Interviewer: What is the target, and where does the binder sit?

Designer: It is the protein annotated as cobalt transporter ApaG, from Thermoprotei. A 70-residue minibinder pairs its first and fourth strands with two target strands and lays a helix against nearby hydrophobic side chains.

Interviewer: The target sequence is: MRRISSLDKIYHFKTEMEINAYHYTAGPIGTRWLEALKNGELKVAKCNKCGTRFLPPKLYCPKCFSEVSELESISGEGYIDTYSVIYYNDSGERMSEPVIIALIRFEGIYGGIIHRVKTDPKKIRIGMRVKPVFRRDKKGSIDDIEYFQPIE

The starting binder is: GREEVRRLELDIYIVQRGERDYEAVFIARRVFKSGREELPPRPTAIYGRSIADVLALARLLAREAARRNQ

A model of the two together, with the target as the first chain:
Amino acid sequence: MRRISSLDKIYHFKTEMEINAYHYTAGPIGTRWLEALKNGELKVAKCNKCGTRFLPPKLYCPKCFSEVSELESISGEGYIDTYSVIYYNDSGERMSEPVIIALIRFEGIYGGIIHRVKTDPKKIRIGMRVKPVFRRDKKGSIDDIEYFQPIE
Amino acid sequence: GREEVRRLELDIYIVQRGERDYEAVFIARRVFKSGREELPPRPTAIYGRSIADVLALARLLAREAARRNQ
């Protein structure tokens, strides 16, 4: 249960959205991105016109709208920007181990990846440095990154 | 099957605890032709540095939950 103090500010947003998003981007740049993941490489899209580097890859630059085809490798070391620790499954039952989902951002990269993080839920924090753990048996999907984990 | 489910309705409640310290929770509902059905309760807060970031994660978590329960 959250405590709310007299110094806190409270906001409420009501919104609607469609349930039809895919787990990864489609199209040729997305396919090449997933092929890189299958090889244990994390790449970012790079706009050759304005130099913006971004995730997830898209056909058009989010800043200048030029067509983008270039991908470049990054180390995969990032940081937690936003997170949630999920204690209950879809049936409303408490899980024996919580699941941590986070928005992971990377220095100098617009956007990021939302993915599972494995760490002690008592230690997770905004700004925590993390690195990807790739599955051994890769299939060319976002799940080829099994989870992100803290950097020592 | 069930009625086609095309939309979610979200109520997102955010508490600002500091300049760059936001905590959010949400309630999500499937929108059917005949009404609305709440998704199972989500247990925990979302923590982030801005309203935009906590809203983004809330939307994703709700969408993923809806897909798992289709």
């Amino acid at each position: 249960m959250r405590r709310i103090s007299s110094l806190d500010k409270i906001y409420h947003f009501k919104t609607e959205m469609e349930i039809n998003a895919y787990h990864y981007t489609a199209g040729p740049i997305g396919t090449r991105w997933l092929e890189a993941l299958k090889n244990g490489e994390l790449k970012v899209a790079k706009c050759n016109k304005c130099g913006t580097r971004f995730l997830p890859p898209k056909l058009y630059c989010p800043k200048c709208f030029s067509e983008v085809s270039e991908l470049e490798s990054i180390s995969g070391e990032g940081y937690i920007d936003t997170y949630s620790v999920i204690y209950y499954n879809d049936s409303g039952e408490r899980m024996s181990e919580p699941v941590i989902i986070a928005l992971i951002r990377f220095e100098g990269i617009y956007g990021g990846i939302i993915h599972r993080v494995k760490t002690d839920p008592k230690k997770i924090r905004i700004g925590m440095r993390v690195k990807p753990v790739f599955r051994r048996d890769k299939k060319g999907s976002i799940d080829d990154i099994e989870y992100f984990q803290p950097i020592e | 099957g069930r009625e086609e489910v095309r939309r979610l309705e979200l109520d997102i409640y955010i508490v600002q605890r500091g300049e760059r310290d936001y905590e959010a929770v949400f309630i999500a509902r499937r929108v059917f032709k005949s009404g609305r059905e709440e998704l199972p309760p989500r247990p925990t807060a979302i923590y982030g540095r801005s309203i935009a970031d906590v809203l983004a994660l809330a939307r994703l978590l709700a969408r993923e939950a809806a897909r798992r329960n289709q």

How are swaps in the binder judged?

Designer: Each candidate is compared with the working design, the best so far. All structures and binding changes are computed, and none is confirmed by experiment.

Interviewer: What happens with L8→Y and R36→K?

Designer: L8, on the first strand, rests against target M17 and I19, while R36 forms a salt bridge with target E16. Predicted binding is weaker. Y8 keeps the leucine's partners, but both K36 and binder R7 lose their bridges to E16, which may explain the decline.

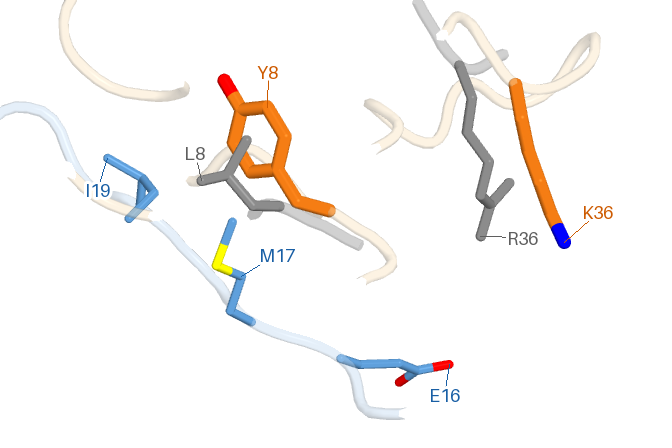
L8→Y and R36→K near target E16, M17 and I19, with old side chains gray, new ones orange and target residues blue. In every panel, a dashed line is a polar contact in that particular model; only those that persist from model to model count as bonds in the text.

Interviewer: What about D11→L, D53→I and L57→Q?

Designer: D11 engages target H12 and K14. On the helix, D53 pairs with target R105, and L57 meets target T82, Y83 and I114. Predicted affinity is far lower, and no reliable complex emerges. Putting polar glutamine in a largely hydrophobic patch is one plausible cause.

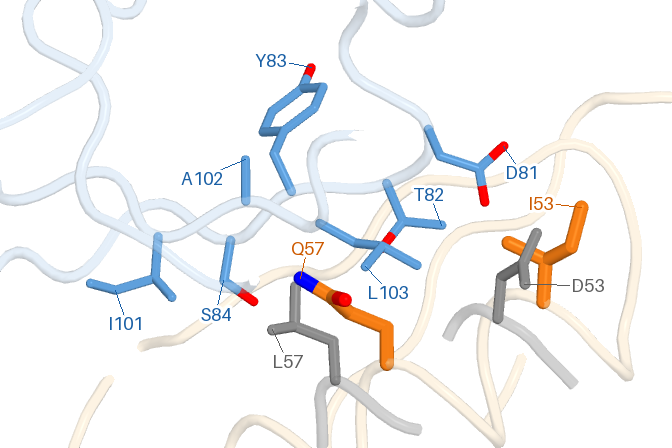
L57→Q and D53→I near target D81, T82 and Y83.

Interviewer: And R36→N, P41→Y and R67→V?

Designer: R36 bridges to target E16, P41 has no steady partner, and R67 hydrogen-bonds to the target's A21 backbone. Predicted affinity is about the same. The new side chains at most graze the target, so both arginine contacts look dispensable.

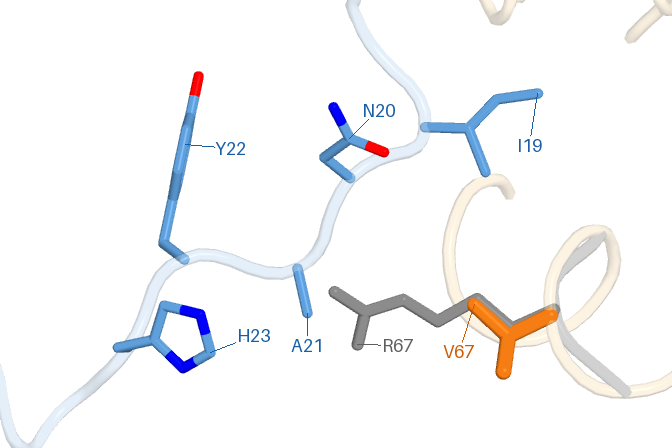
R67→V near target I19, N20 and A21.

Interviewer: How do L10→V, Y47→H and D53→S fare?

Designer: L10 touches target M17, Y47 pairs with target Y83, and D53 sits near target R105 and the like-charged D81. Predicted binding hardly changes. V10 and H47 preserve the strand pairing, while S53 hydrogen-bonds to target D81 and T82, perhaps offsetting the lost salt bridge.

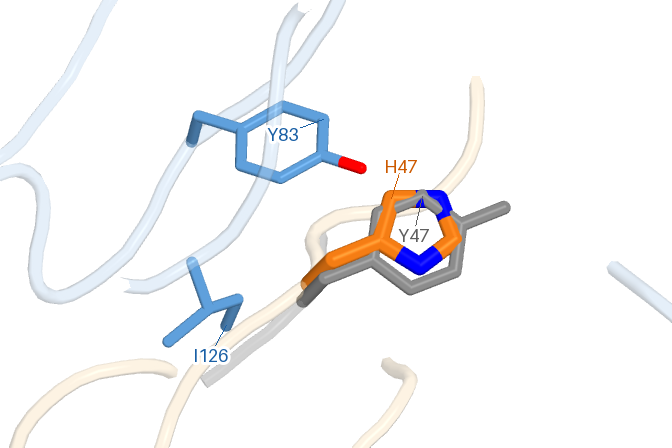
Y47→H beside target Y83 and I126.

Interviewer: Take P41→A with R63→Q.

Designer: P41 lacks a steady contact, while R63, on the helix, meets target M17 and the E18 backbone. This is a comparable predicted binder. Q63 keeps both partners and adds target I19 and N20, suggesting that the positive charge is unnecessary.

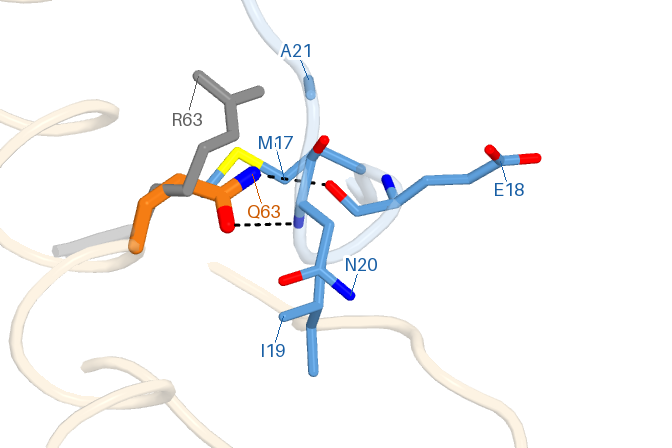
R63→Q beside target M17, E18, I19 and N20.

Interviewer: What do L8→F, D11→N and I46→M do?

Designer: L8 covers target M17 and I19, D11 engages target H12 and K14, and I46 only skims the surface. Predicted affinity decreases sharply. F8 loses side-chain contact with M17, and N11 keeps the H12 hydrogen bond but loses the K14 salt bridge. Either loss could contribute.

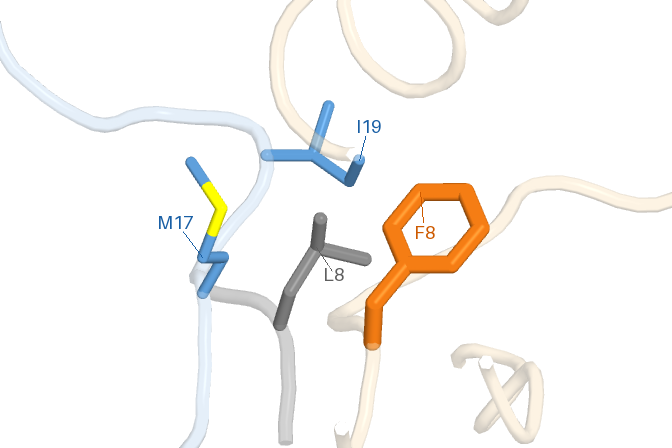
L8→F beside target M17 and I19.

Interviewer: And Q16→I with I51→D?

Designer: Q16 hydrogen-bonds to target Y11, and I51, on the helix, lies against target Y11 and F13. The pair is predicted to impair binding greatly. I16 still touches Y11, but D51 makes no lasting contact. A carboxylate probably suits that aromatic surface poorly, since shedding its water is costly.

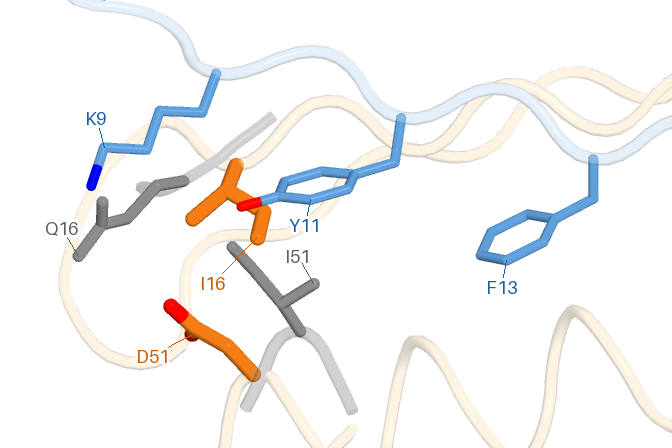
Q16→I and I51→D near target K9, Y11 and F13.

Interviewer: What about V54→P and R63→H?

Designer: V54 brushes target T82, and R63 meets target M17 and E18. Predicted binding is much weaker. The binder shifts, H63 reaches target Y22, Y24 and I114, and the side chains of binder L8 and L10 leave M17. Proline may distort the helix, though its effect is not isolated.

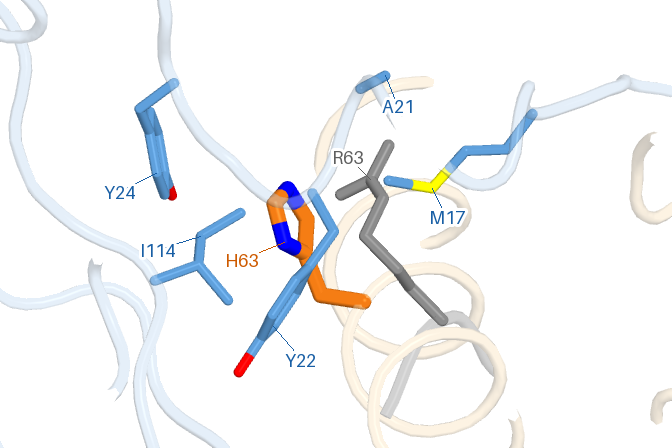
R63→H near target M17, Y22 and Y24, with the old binder overlaid on the new pose.

Interviewer: Consider I14→P, P43→R and Y47→P.

Designer: I14 and Y47 make backbone hydrogen bonds with target Y11 and Y83, respectively, and P43 touches target Y88. This is a far poorer predicted binder, with no dependable placement. Proline has no backbone amide hydrogen to donate, so both strand pairings probably suffer.

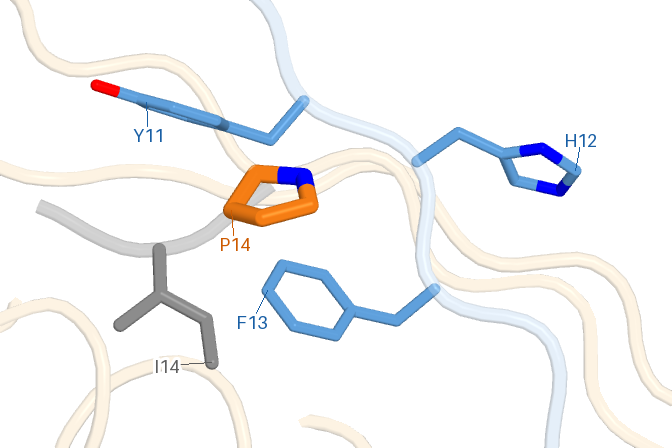
I14→P beside target Y11, H12 and F13.

Interviewer: What comes of T44→W, D53→Y and V54→H?

Designer: T44 contacts target V85 and Y87, D53 bridges to target R105, and V54 grazes target T82. Predicted affinity decreases steeply, and the arrangement of the complex is uncertain. Three bulkier side chains may overcrowd this face.

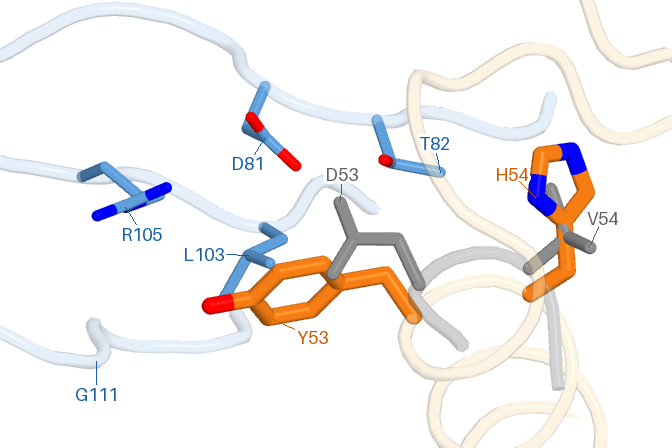
D53→Y and V54→H near target D81, T82 and R105.

Interviewer: And Y13→F with R59→K?

Designer: Y13 leans on target H12, and R59 on target M17. Predicted binding is essentially unchanged. Both contacts survive, so neither the hydroxyl nor the guanidinium group seems necessary.

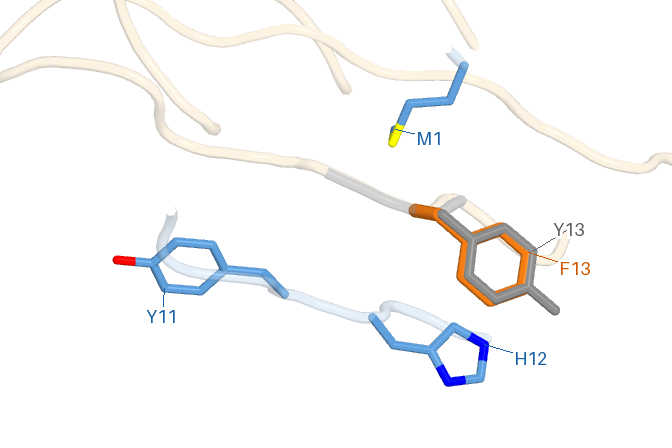
Y13→F near target M1, Y11 and H12.

Interviewer: How about T44→A and Y47→P?

Designer: These fourth-strand residues hydrogen-bond to the target backbone at V85 and Y83. Predicted affinity is much lower, and the binder cannot be placed reliably. Both candidates carrying P47 fare similarly, which points toward disrupted strand pairing, although neither changes it alone.

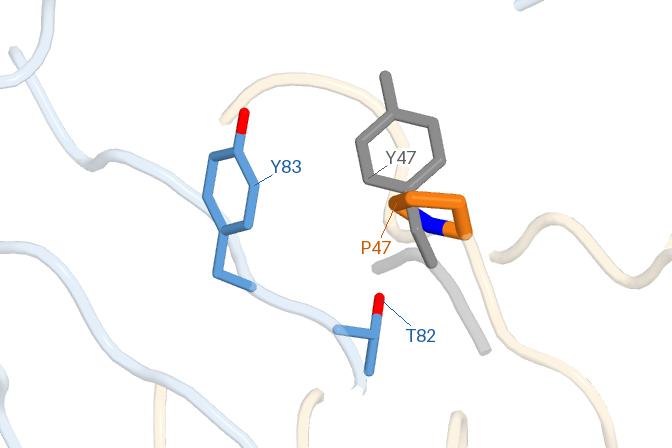
Y47→P beside target T82 and Y83.

Interviewer: What do L8→M and A45→K give?

Designer: L8 sits against target M17 and I19, and the A45 backbone bonds to target S84. Predicted affinity stays about level. The replacements retain all these contacts, with flexible, hydrophobic methionine apparently standing in for leucine.

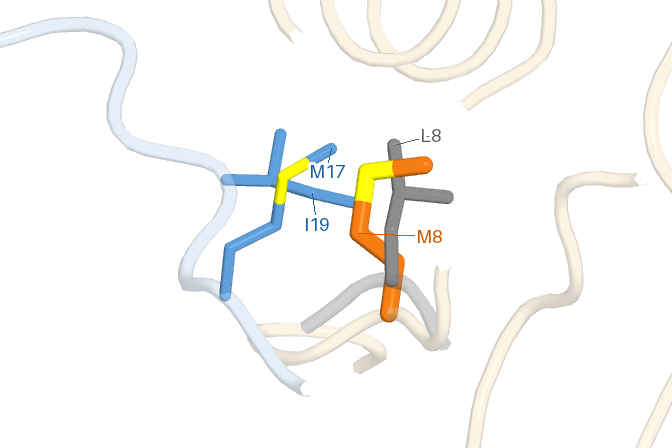
L8→M beside target M17 and I19.

Interviewer: And L8→I, I14→E and L57→D?

Designer: L8 meets target M17 and I19, I14 meets target Y11 and F13, and L57 meets target T82, Y83 and I114. Predicted binding is far weaker, with no trustworthy structure. Burying two negative charges in hydrophobic patches is the likely problem.

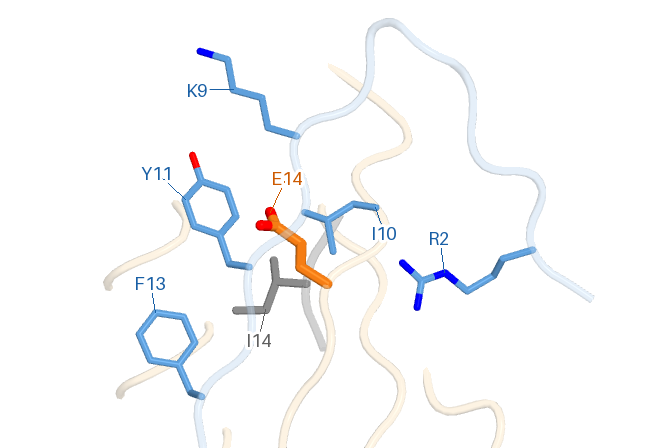
I14→E near target Y11 and F13, with the variant overlaid on the earlier design's pose.

Interviewer: What about E23→Q and D53→H?

Designer: E23 brushes target R2, and D53 lies by target D81 and R105. Predicted affinity is similar, so the starting binder remains the working design. H53 hydrogen-bonds to D81 and rests against target L103 and R105, possibly an even trade for the salt bridge.

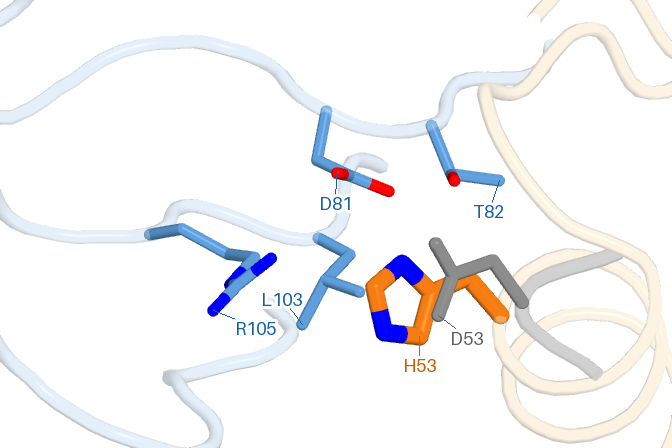
D53→H among target D81, T82, L103 and R105.

Interviewer: Take P43→R with A45→I.

Designer: P43, in a loop, touches target Y88, and the A45 backbone bonds to target S84. This is a better predicted binder and becomes the working design. R43 only grazes target M1, and I45 keeps the backbone bond, while first-strand contacts are both gained and lost. The contacts offer no clear explanation, though isoleucine's preference for strands may help.

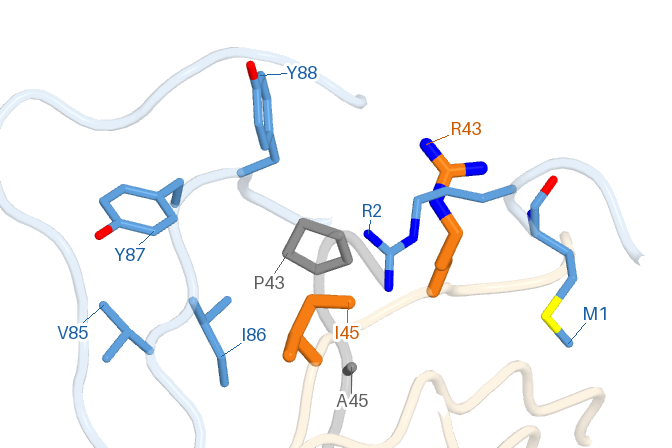
A45→I and P43→R with target M1, V85 and Y88.

Interviewer: On that background, what do Y13→Q and I46→V do?

Designer: Y13 contacts target H12, and I46 skims target T82 through S84. Predicted binding is much the same, so neither swap is kept. Q13 touches target M1, I10 and H12, and V46 stays peripheral. Position 13 apparently needs no aromatic ring.

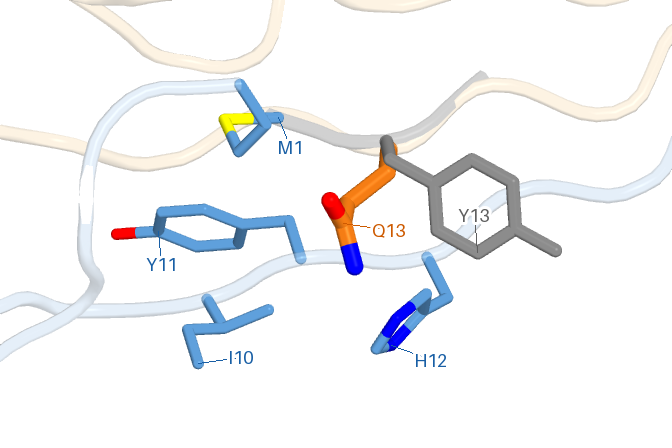
Y13→Q near target M1, I10 and H12.

Interviewer: And R7→Y, D21→R and D53→S?

Designer: R7 bridges to target E16, D21 brushes target R2, and D53 lies by target D81, L103 and R105. Predicted affinity increases, and all three swaps enter the working design. Y7 rests against E16, R21 approaches the like-charged R2, and S53 hydrogen-bonds to target D81 and T82. Replacing repulsion between aspartates with hydrogen bonds may help, but S53 also appears in an earlier neutral candidate, so it cannot take sole credit.

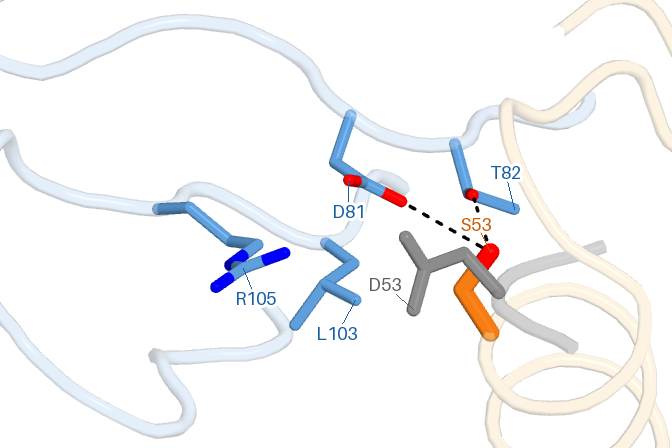
D53→S among target D81, T82, L103 and R105.

Interviewer: How do L8→E, E23→K and L60→V fare?

Designer: L8 covers target M17 and I19, E23 skims target M1 and R2, and L60 meets target I114. The swaps are predicted to impair binding and are dropped. E8 keeps its backbone pairing but loses side-chain contact with M17, K23 has no steady partner, and V60 still reaches I114. A charge on the hydrophobic patch may be responsible.

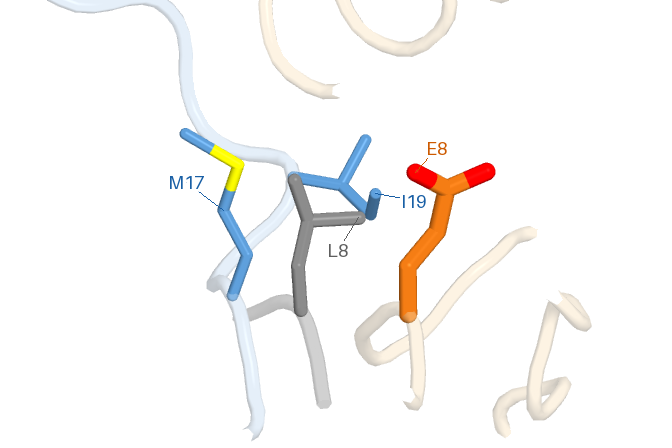
L8→E beside target M17 and I19.

Interviewer: Which design comes out best overall?

Designer: The one carrying R7→Y, D21→R, P43→R, A45→I and D53→S, whose interface is confidently predicted: GREEVRYLELDIYIVQRGERRYEAVFIARRVFKSGREELPPRRTIIYGRSIASVLALARLLAREAARRNQ

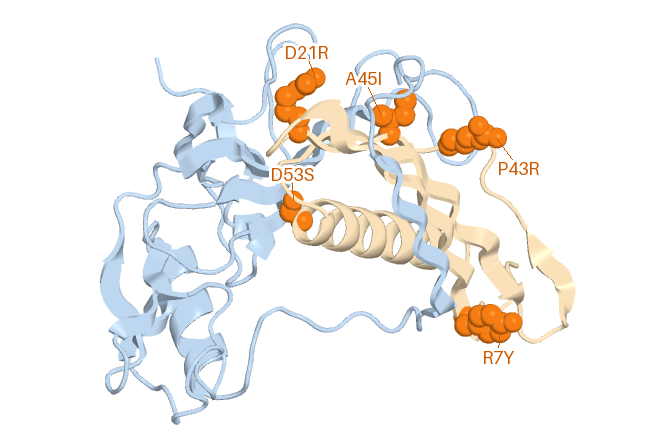
The final complex, with the target pale blue, the binder pale orange and side chains that differ from the start as orange spheres.

Interviewer: What does this target want from a binder?

Designer: The predictions favor two intact strand pairings: binder positions 8 through 16 along target M17 back to K9, and binder 45 through 49 along target S84 back to D81. They also favor hydrophobic side chains at binder 8 against target M17 and I19, at 14 and 51 by target Y11 and F13, and at 57 against target Y83 and I114. Leucine or methionine suits position 8, whereas candidates with an aromatic residue there are poorer predicted binders.

Isoleucine at binder 45 and serine at 53, facing target D81 and T82, belong to the favored combinations, while positions 13, 59 and 67 tolerate some change. Because every candidate combines swaps, these preferences remain inferences. The predictions argue against proline in the paired strands or helix, acidic or polar residues at the hydrophobic contacts, and simultaneous added bulk at positions 44, 53 and 54.